# Fitting a nanobody to a PaaI family thioesterase

The surface this nanobody covers belongs to a PaaI family thioesterase from Rhodospirillales. It takes in a helix near the target's N-terminus, the end of a second helix, and neighbouring loops and strands.

Target sequence: MSLETPARSFIEAIITGAPLARKLGVTLTAVGSDTIELALPFSPGNVTVGETVHGGTIASLIDIAGAGLSTLAADPARHTRGSTSSLVINYLRPANGVDLAAKGTILRAGRDTVISEIEVAGPDGKLVAKGTVTSRLA

Starting nanobody: QVQLQESGGGLVQPGGSLRLSCIASGRTSSLYLMGWFRQVPGKERTFVSGILLSLGDTYYVNSVKGRFTISRDRAKNTVYLQMNSLKPEDTAVYYCAAARGVDDFDYWGQGTQVTVSS

Every structure here is predicted, and every verdict on binding is computed from those models rather than measured. Each mutant is built on and compared with the current lead, initially the starting nanobody. Numbering runs sequentially along each chain, without an antibody scheme.

## 1. What does Leu55 to Phe do in CDR2?

Prediction: The change is helpful, and this mutant becomes the current lead. Like leucine, the ring meets target Thr71, Ala74, Thr80 and Arg81, but it trades His79 for Gly82 and Leu137. A broader side chain probably fills this site better.

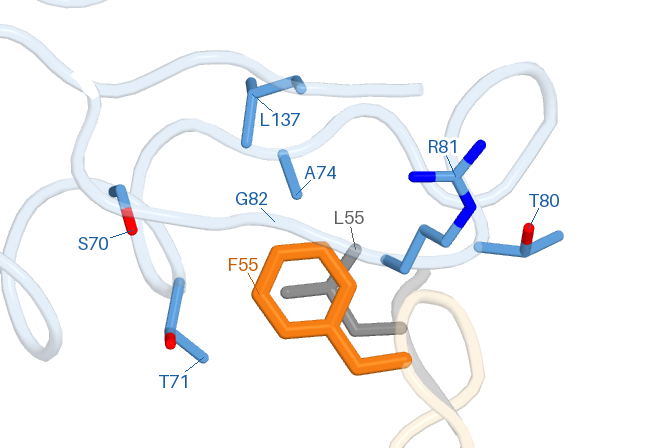
Leu55 to Phe beside target Thr71, Gly82 and Leu137, with the old side chain gray, the new one orange and target residues blue. Throughout, dashed lines are the polar contacts of just the one model drawn; the text goes by what most predictions agree on, which may be fewer bonds.

## 2. How does Tyr32 to Leu fare in CDR1?

Prediction: It is helpful and is carried forward. Tyrosine contacts target Leu72 and hydrogen-bonds to the Thr71 backbone, whereas leucine only grazes Ile11 and Leu72. Binder Leu53 picks up target Pro76, but the contacts do not clearly explain the gain.

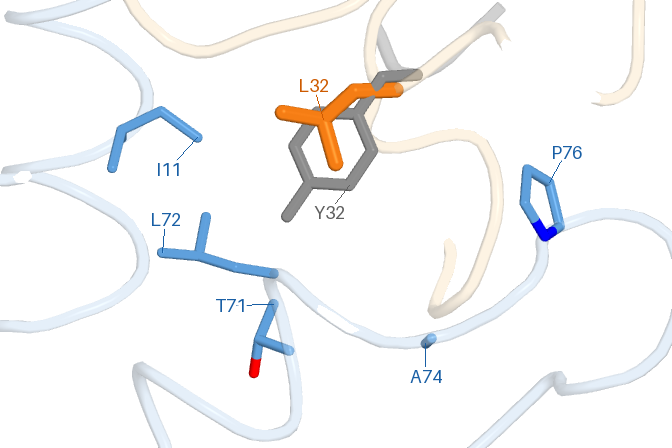
Tyr32 to Leu near target Ile11, Thr71 and Leu72.

## 3. What follows from Phe105 to Ile in CDR3?

Prediction: This is very harmful, so the lead stands. Phenylalanine covers target Pro6 and Ala7, while isoleucine reaches only Ala7. Losing a ring against proline seems costly, even though binder Phe47 gains contact with target Phe10.

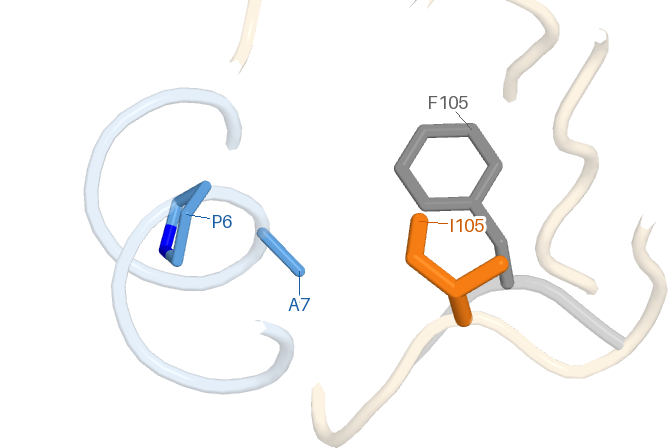
Phe105 to Ile beside target Pro6 and Ala7.

## 4. What about Ser54 to Asp in CDR2?

Prediction: The change is strongly harmful and is dropped. Serine rests against target Pro76, but the mutant cannot be placed reliably on the target. The spot may be too tight for a larger, charged group.

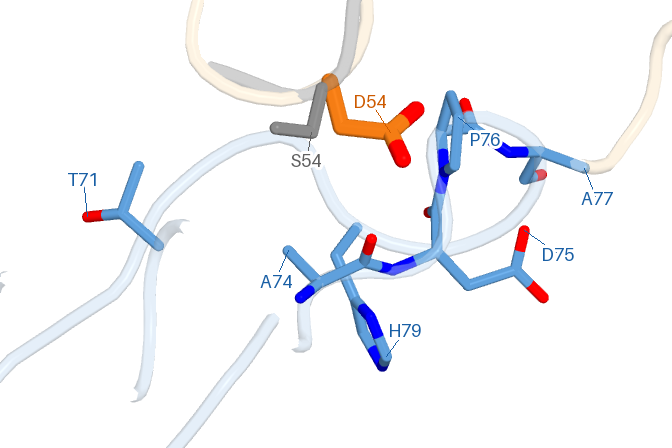
Ser54 to Asp, overlaid on the earlier pose, near target Ala74, Asp75 and Pro76.

## 5. Does Leu33 to Met matter in CDR1?

Prediction: It is harmless but brings no clear gain, so leucine stays. Both side chains contact target Ala7, Phe10 and Ile11, suggesting that either hydrophobic shape suits this helix face.

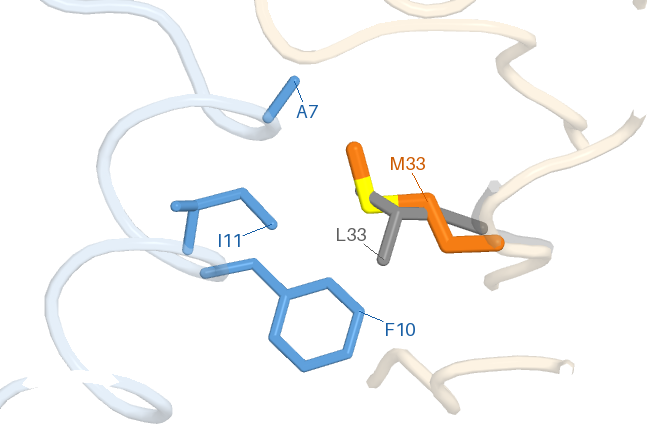
Leu33 to Met against target Ala7, Phe10 and Ile11.

## 6. What would you expect from Phe105 to Tyr?

Prediction: Tyrosine is harmful, and the lead keeps phenylalanine. Both rings lie on target Pro6 and Ala7, so contacts alone give no explanation. Perhaps the added hydroxyl is poorly accommodated in nonpolar surroundings.

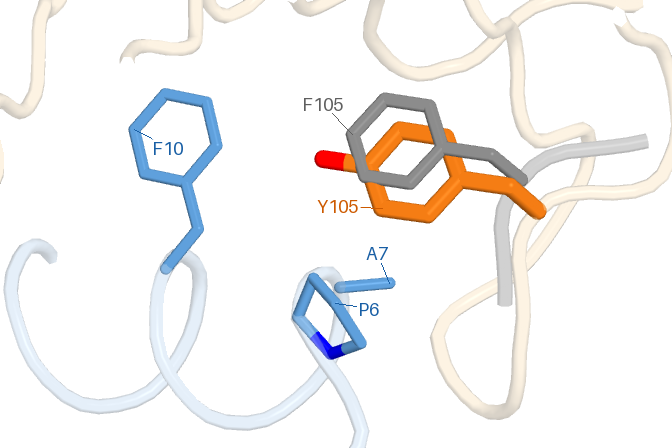
Phe105 to Tyr near target Pro6, Ala7 and Phe10.

## 7. How do Ser54 to Met and Phe55 to Leu work together?

Prediction: The pair is very harmful and is discarded. In the lead, these positions cover target Pro76 and the site around Thr71 and Gly82; the mutant has no dependable placement. Mutant 1 suggests that losing the ring contributes, but methionine's share is unknown.

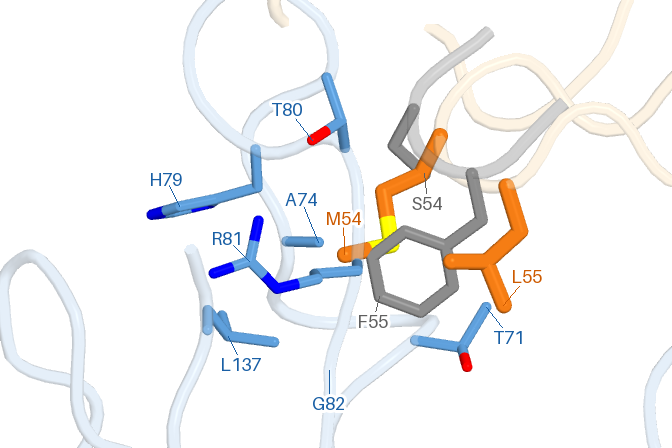
Ser54 to Met and Phe55 to Leu near target Thr71, Ala74 and Gly82.

## 8. What happens with Asp57 to Phe and Tyr59 to Asn in CDR2?

Prediction: Together they are helpful, giving a new lead. Position 57 still meets target Ile14, while position 59 keeps target Phe10 and releases Ala13. Binder Val102 also gains target Leu72. A ring plausibly suits isoleucine better than a carboxylate does, though neither change is tested alone.

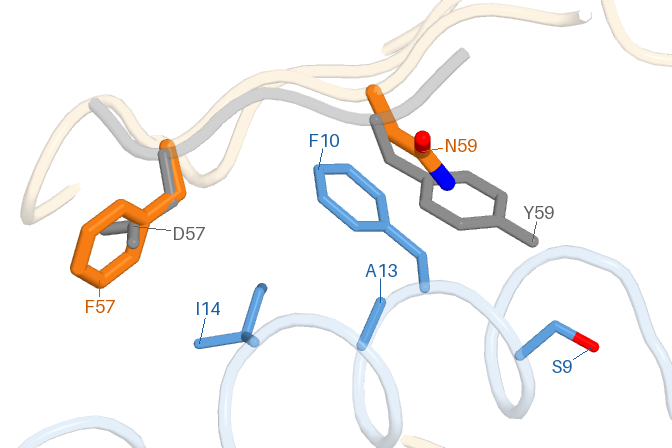
Asp57 to Phe and Tyr59 to Asn along target Phe10, Ala13 and Ile14.

## 9. What comes of Asn59 to Lys with Asp103 to Pro?

Prediction: This combination is severely harmful, and neither change is kept. Lysine retains target Phe10 and adds a hydrogen bond to Ser9, while proline preserves the backbone hydrogen bond to target Thr5. Elsewhere, binder Leu32 and Leu52 gain contacts, but binder Phe55 loses target Gly82 and binder Val102 loses target Leu72. These mixed shifts leave the cause unclear.

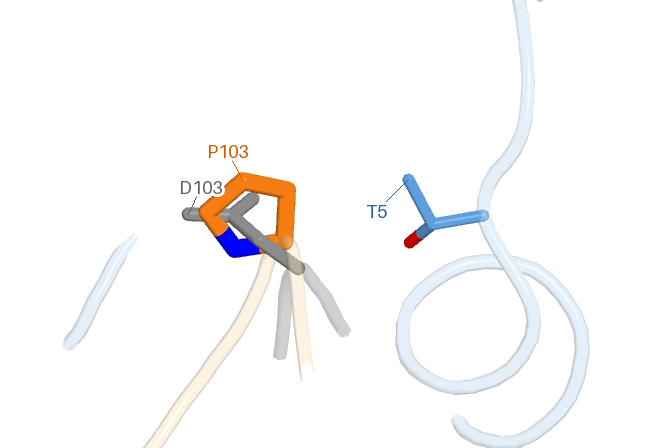
Asp103 to Pro beside target Thr5.

## 10. How about Phe55 to Leu with Asn59 to Tyr?

Prediction: The pair is very harmful, leaving the lead in place. Tyrosine regains target Ala13, while leucine exchanges target Gly82 and Leu137 for His79. That reverses the exchange in mutant 1, making the lost ring a likely contributor.

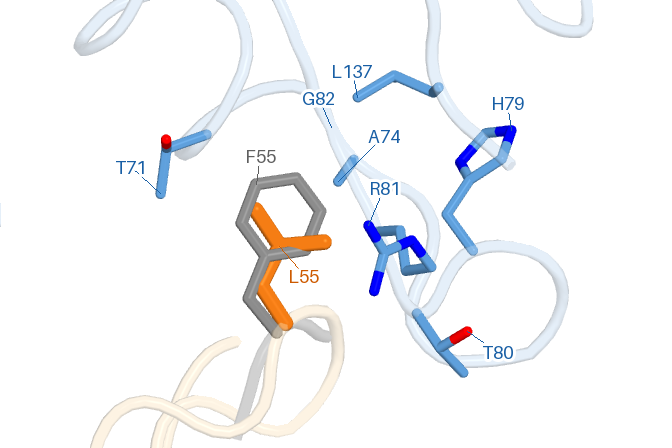
Phe55 to Leu near target His79, Gly82 and Leu137.

## 11. What do Leu52 to Phe and Phe57 to Tyr do in CDR2?

Prediction: They are jointly helpful, and both enter the lead. Position 52 extends from target Ile14 alone to Ile11 and Thr71 as well, while position 57 stays on Ile14. Binder Phe55 gains target His79, and binder Leu53 leaves target Pro76. Bridging the two helices may explain the gain, although the tyrosine could also contribute.

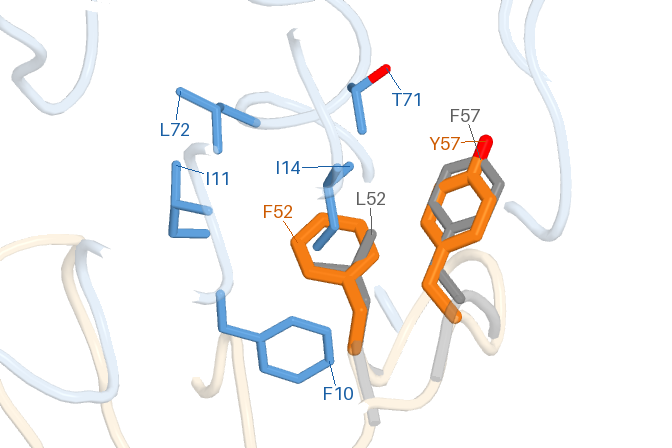
Leu52 to Phe and Phe57 to Tyr near target Ile11, Ile14 and Thr71.

## 12. How does Val102 to Gln fare in CDR3?

Prediction: Glutamine is harmful, so valine remains. Valine sits among target Ile11, Val31, Gly32 and Leu72. Glutamine keeps the first two and hydrogen-bonds with the target backbone at Arg8 and Gly32, but loses Leu72. The new bonds apparently cannot offset putting a polar group in a greasy patch.

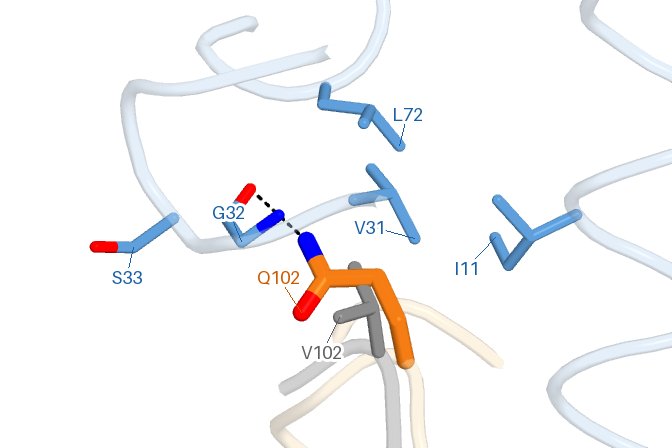
Val102 to Gln among target Ile11, Val31, Gly32 and Leu72.

## 13. What does Gly50 to Gln do in CDR2?

Prediction: It is highly harmful and is set aside. Glycine only brushes target Phe10, whereas glutamine meets Pro6 and Ala7 with the nanobody docked differently. The original arrangement may have no room for this side chain.

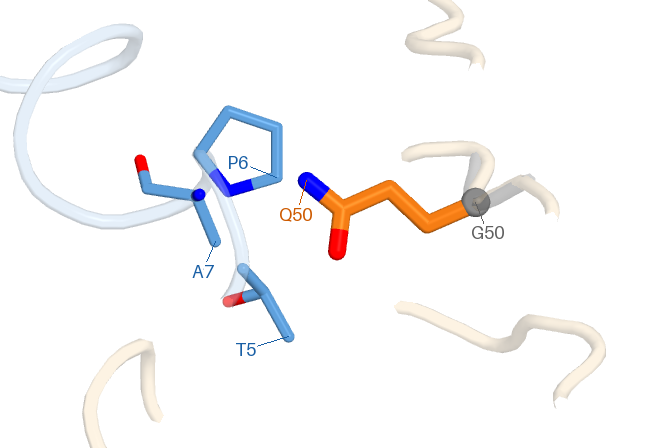
Gly50 to Gln near target Thr5, Pro6 and Ala7, with the old binder overlaid on the mutant's pose.

## 14. And Gly50 to Ile with Ile51 to Val?

Prediction: These changes are very harmful, and the lead is unchanged. Both original residues lightly touch target Phe10. In the mutant the docking shifts, with binder Ile50 on target Pro6 and Ala7 and binder Val51 making no consistent contact. As in mutant 13, bulk at position 50 is the likely problem.

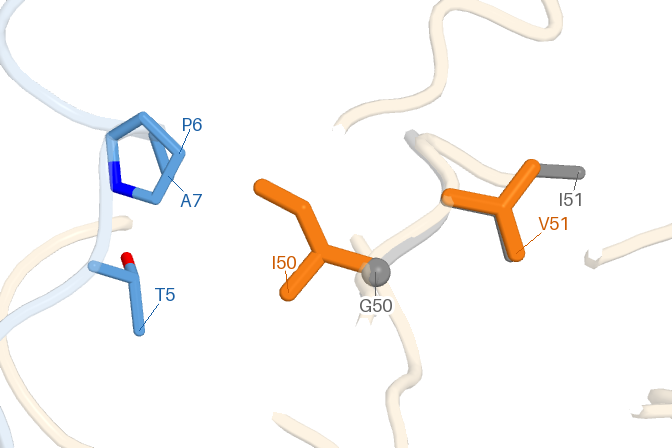
Gly50 to Ile and Ile51 to Val near target Pro6 and Ala7, with the old binder overlaid on the mutant's pose.

## 15. What follows from Phe52 to Leu and Phe55 to Leu?

Prediction: The effect is strongly harmful, so both rings stay. Position 52 loses target Ile11 and Thr71, position 55 loses target His79 and Gly82, and binder Val102 loses target Leu72. A new hydrogen bond from binder Arg74 to the target's His79 backbone seems insufficient to replace that packing.

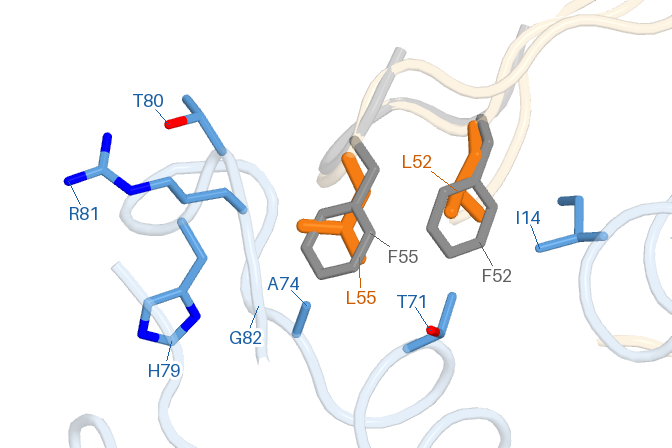
Phe52 to Leu and Phe55 to Leu near target Ile14, Thr71 and Gly82.

## 16. What about Phe52 to Leu with Ser54 to His?

Prediction: This pair is very harmful and is not retained. The lead's residues contact target Ile11, Ile14, Thr71, Ala74 and Pro76, but the mutant's docking is uncertain. Lost packing at 52, crowding at 54, or both could be responsible.

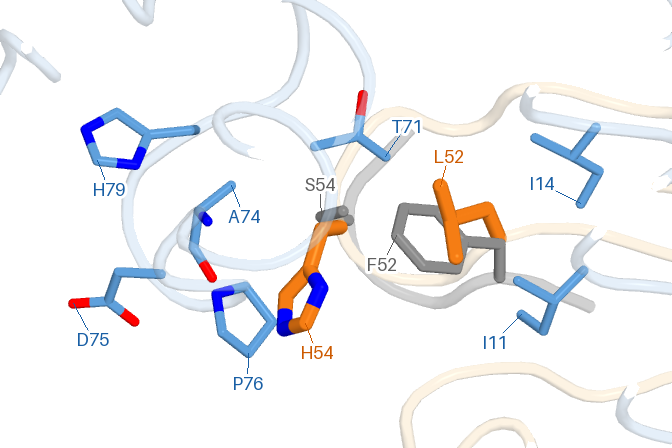
Phe52 to Leu and Ser54 to His near target Ile14, Thr71 and Pro76.

## 17. What would Val102 to Asp do?

Prediction: Aspartate is harmful, and the lead holds. Of valine's target partners, only Val31 remains, and binder Phe52 also loses target Ile11. Together with the glutamine result, this suggests a preference for a nonpolar side chain.

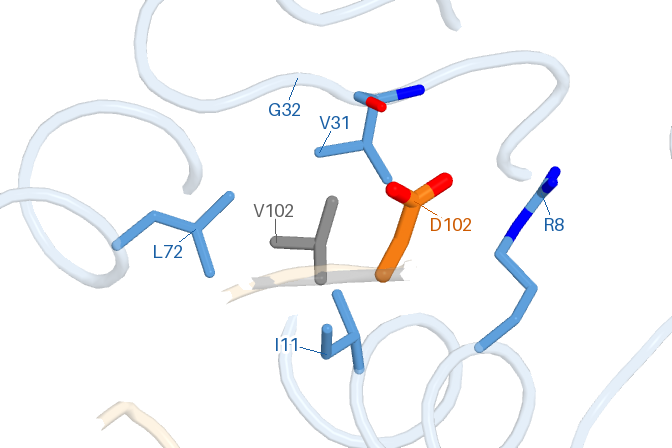
Val102 to Asp near target Ile11, Val31 and Leu72.

## 18. How do Phe55 to Leu and Tyr57 to Ile fare?

Prediction: Together they are severely harmful, and neither is adopted. The lead's rings cover target Ile14 and the site around Thr71 and Gly82; without them, no trustworthy binding arrangement emerges. Leucine at 55 is again a suspect, but isoleucine's effect cannot be separated from it.

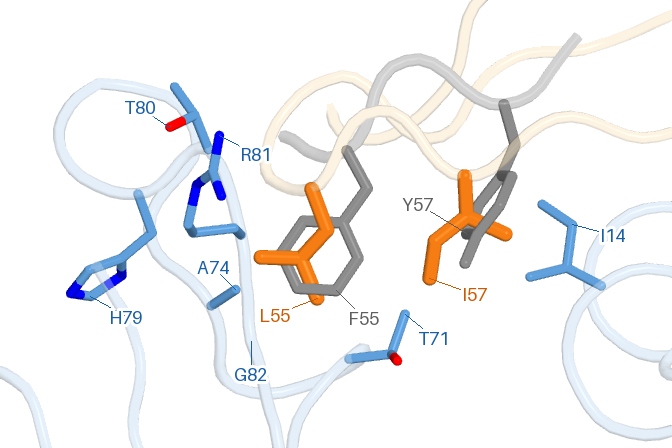
Phe55 to Leu and Tyr57 to Ile near target Ile14, Thr71 and Gly82.

## What does this target want from a binder?

The best design is mutant 11, predicted to bind far better than the start, with a confidently modelled interface. It carries Tyr32 to Leu, Leu52 to Phe, Leu55 to Phe, Asp57 to Tyr and Tyr59 to Asn.

Final nanobody: QVQLQESGGGLVQPGGSLRLSCIASGRTSSLLLMGWFRQVPGKERTFVSGIFLSFGYTNYVNSVKGRFTISRDRAKNTVYLQMNSLKPEDTAVYYCAAARGVDDFDYWGQGTQVTVSS

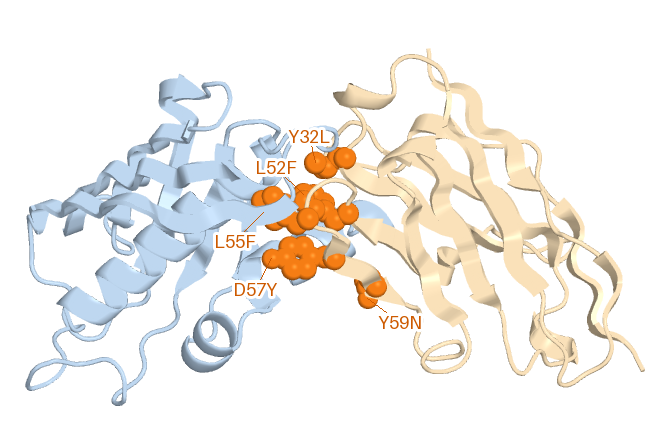
The final complex, with the target pale blue, the binder pale orange and side chains that differ from the start as orange spheres.

The predictions favor aromatic packing from CDR2. The clearest case is binder Phe55, lying against target Thr71, Ala74 and His79 through Gly82. Binder Phe52 spans the two helices, while Tyr57 and Asn59 meet target Ile14 and Phe10, respectively, although support for these three comes only from paired changes.

They also favor nonpolar cover along the target's first helix: phenylalanine at binder position 105, valine at 102, and leucine or methionine at 33. In the final model, framework Phe37 and Phe47 add packing on target Pro6. Polar links run from binder Asp103 to target Thr5 and Arg8, the latter a salt bridge, and from binder Arg74 to the target's Pro76 backbone.

The binder changes to avoid, on these predictions, are enlarging Gly50 or Ser54, returning position 55 to leucine, making position 102 polar, and replacing Phe105 with isoleucine or tyrosine. On this surface, an extra hydrogen bond is not expected to make up for lost hydrophobic packing.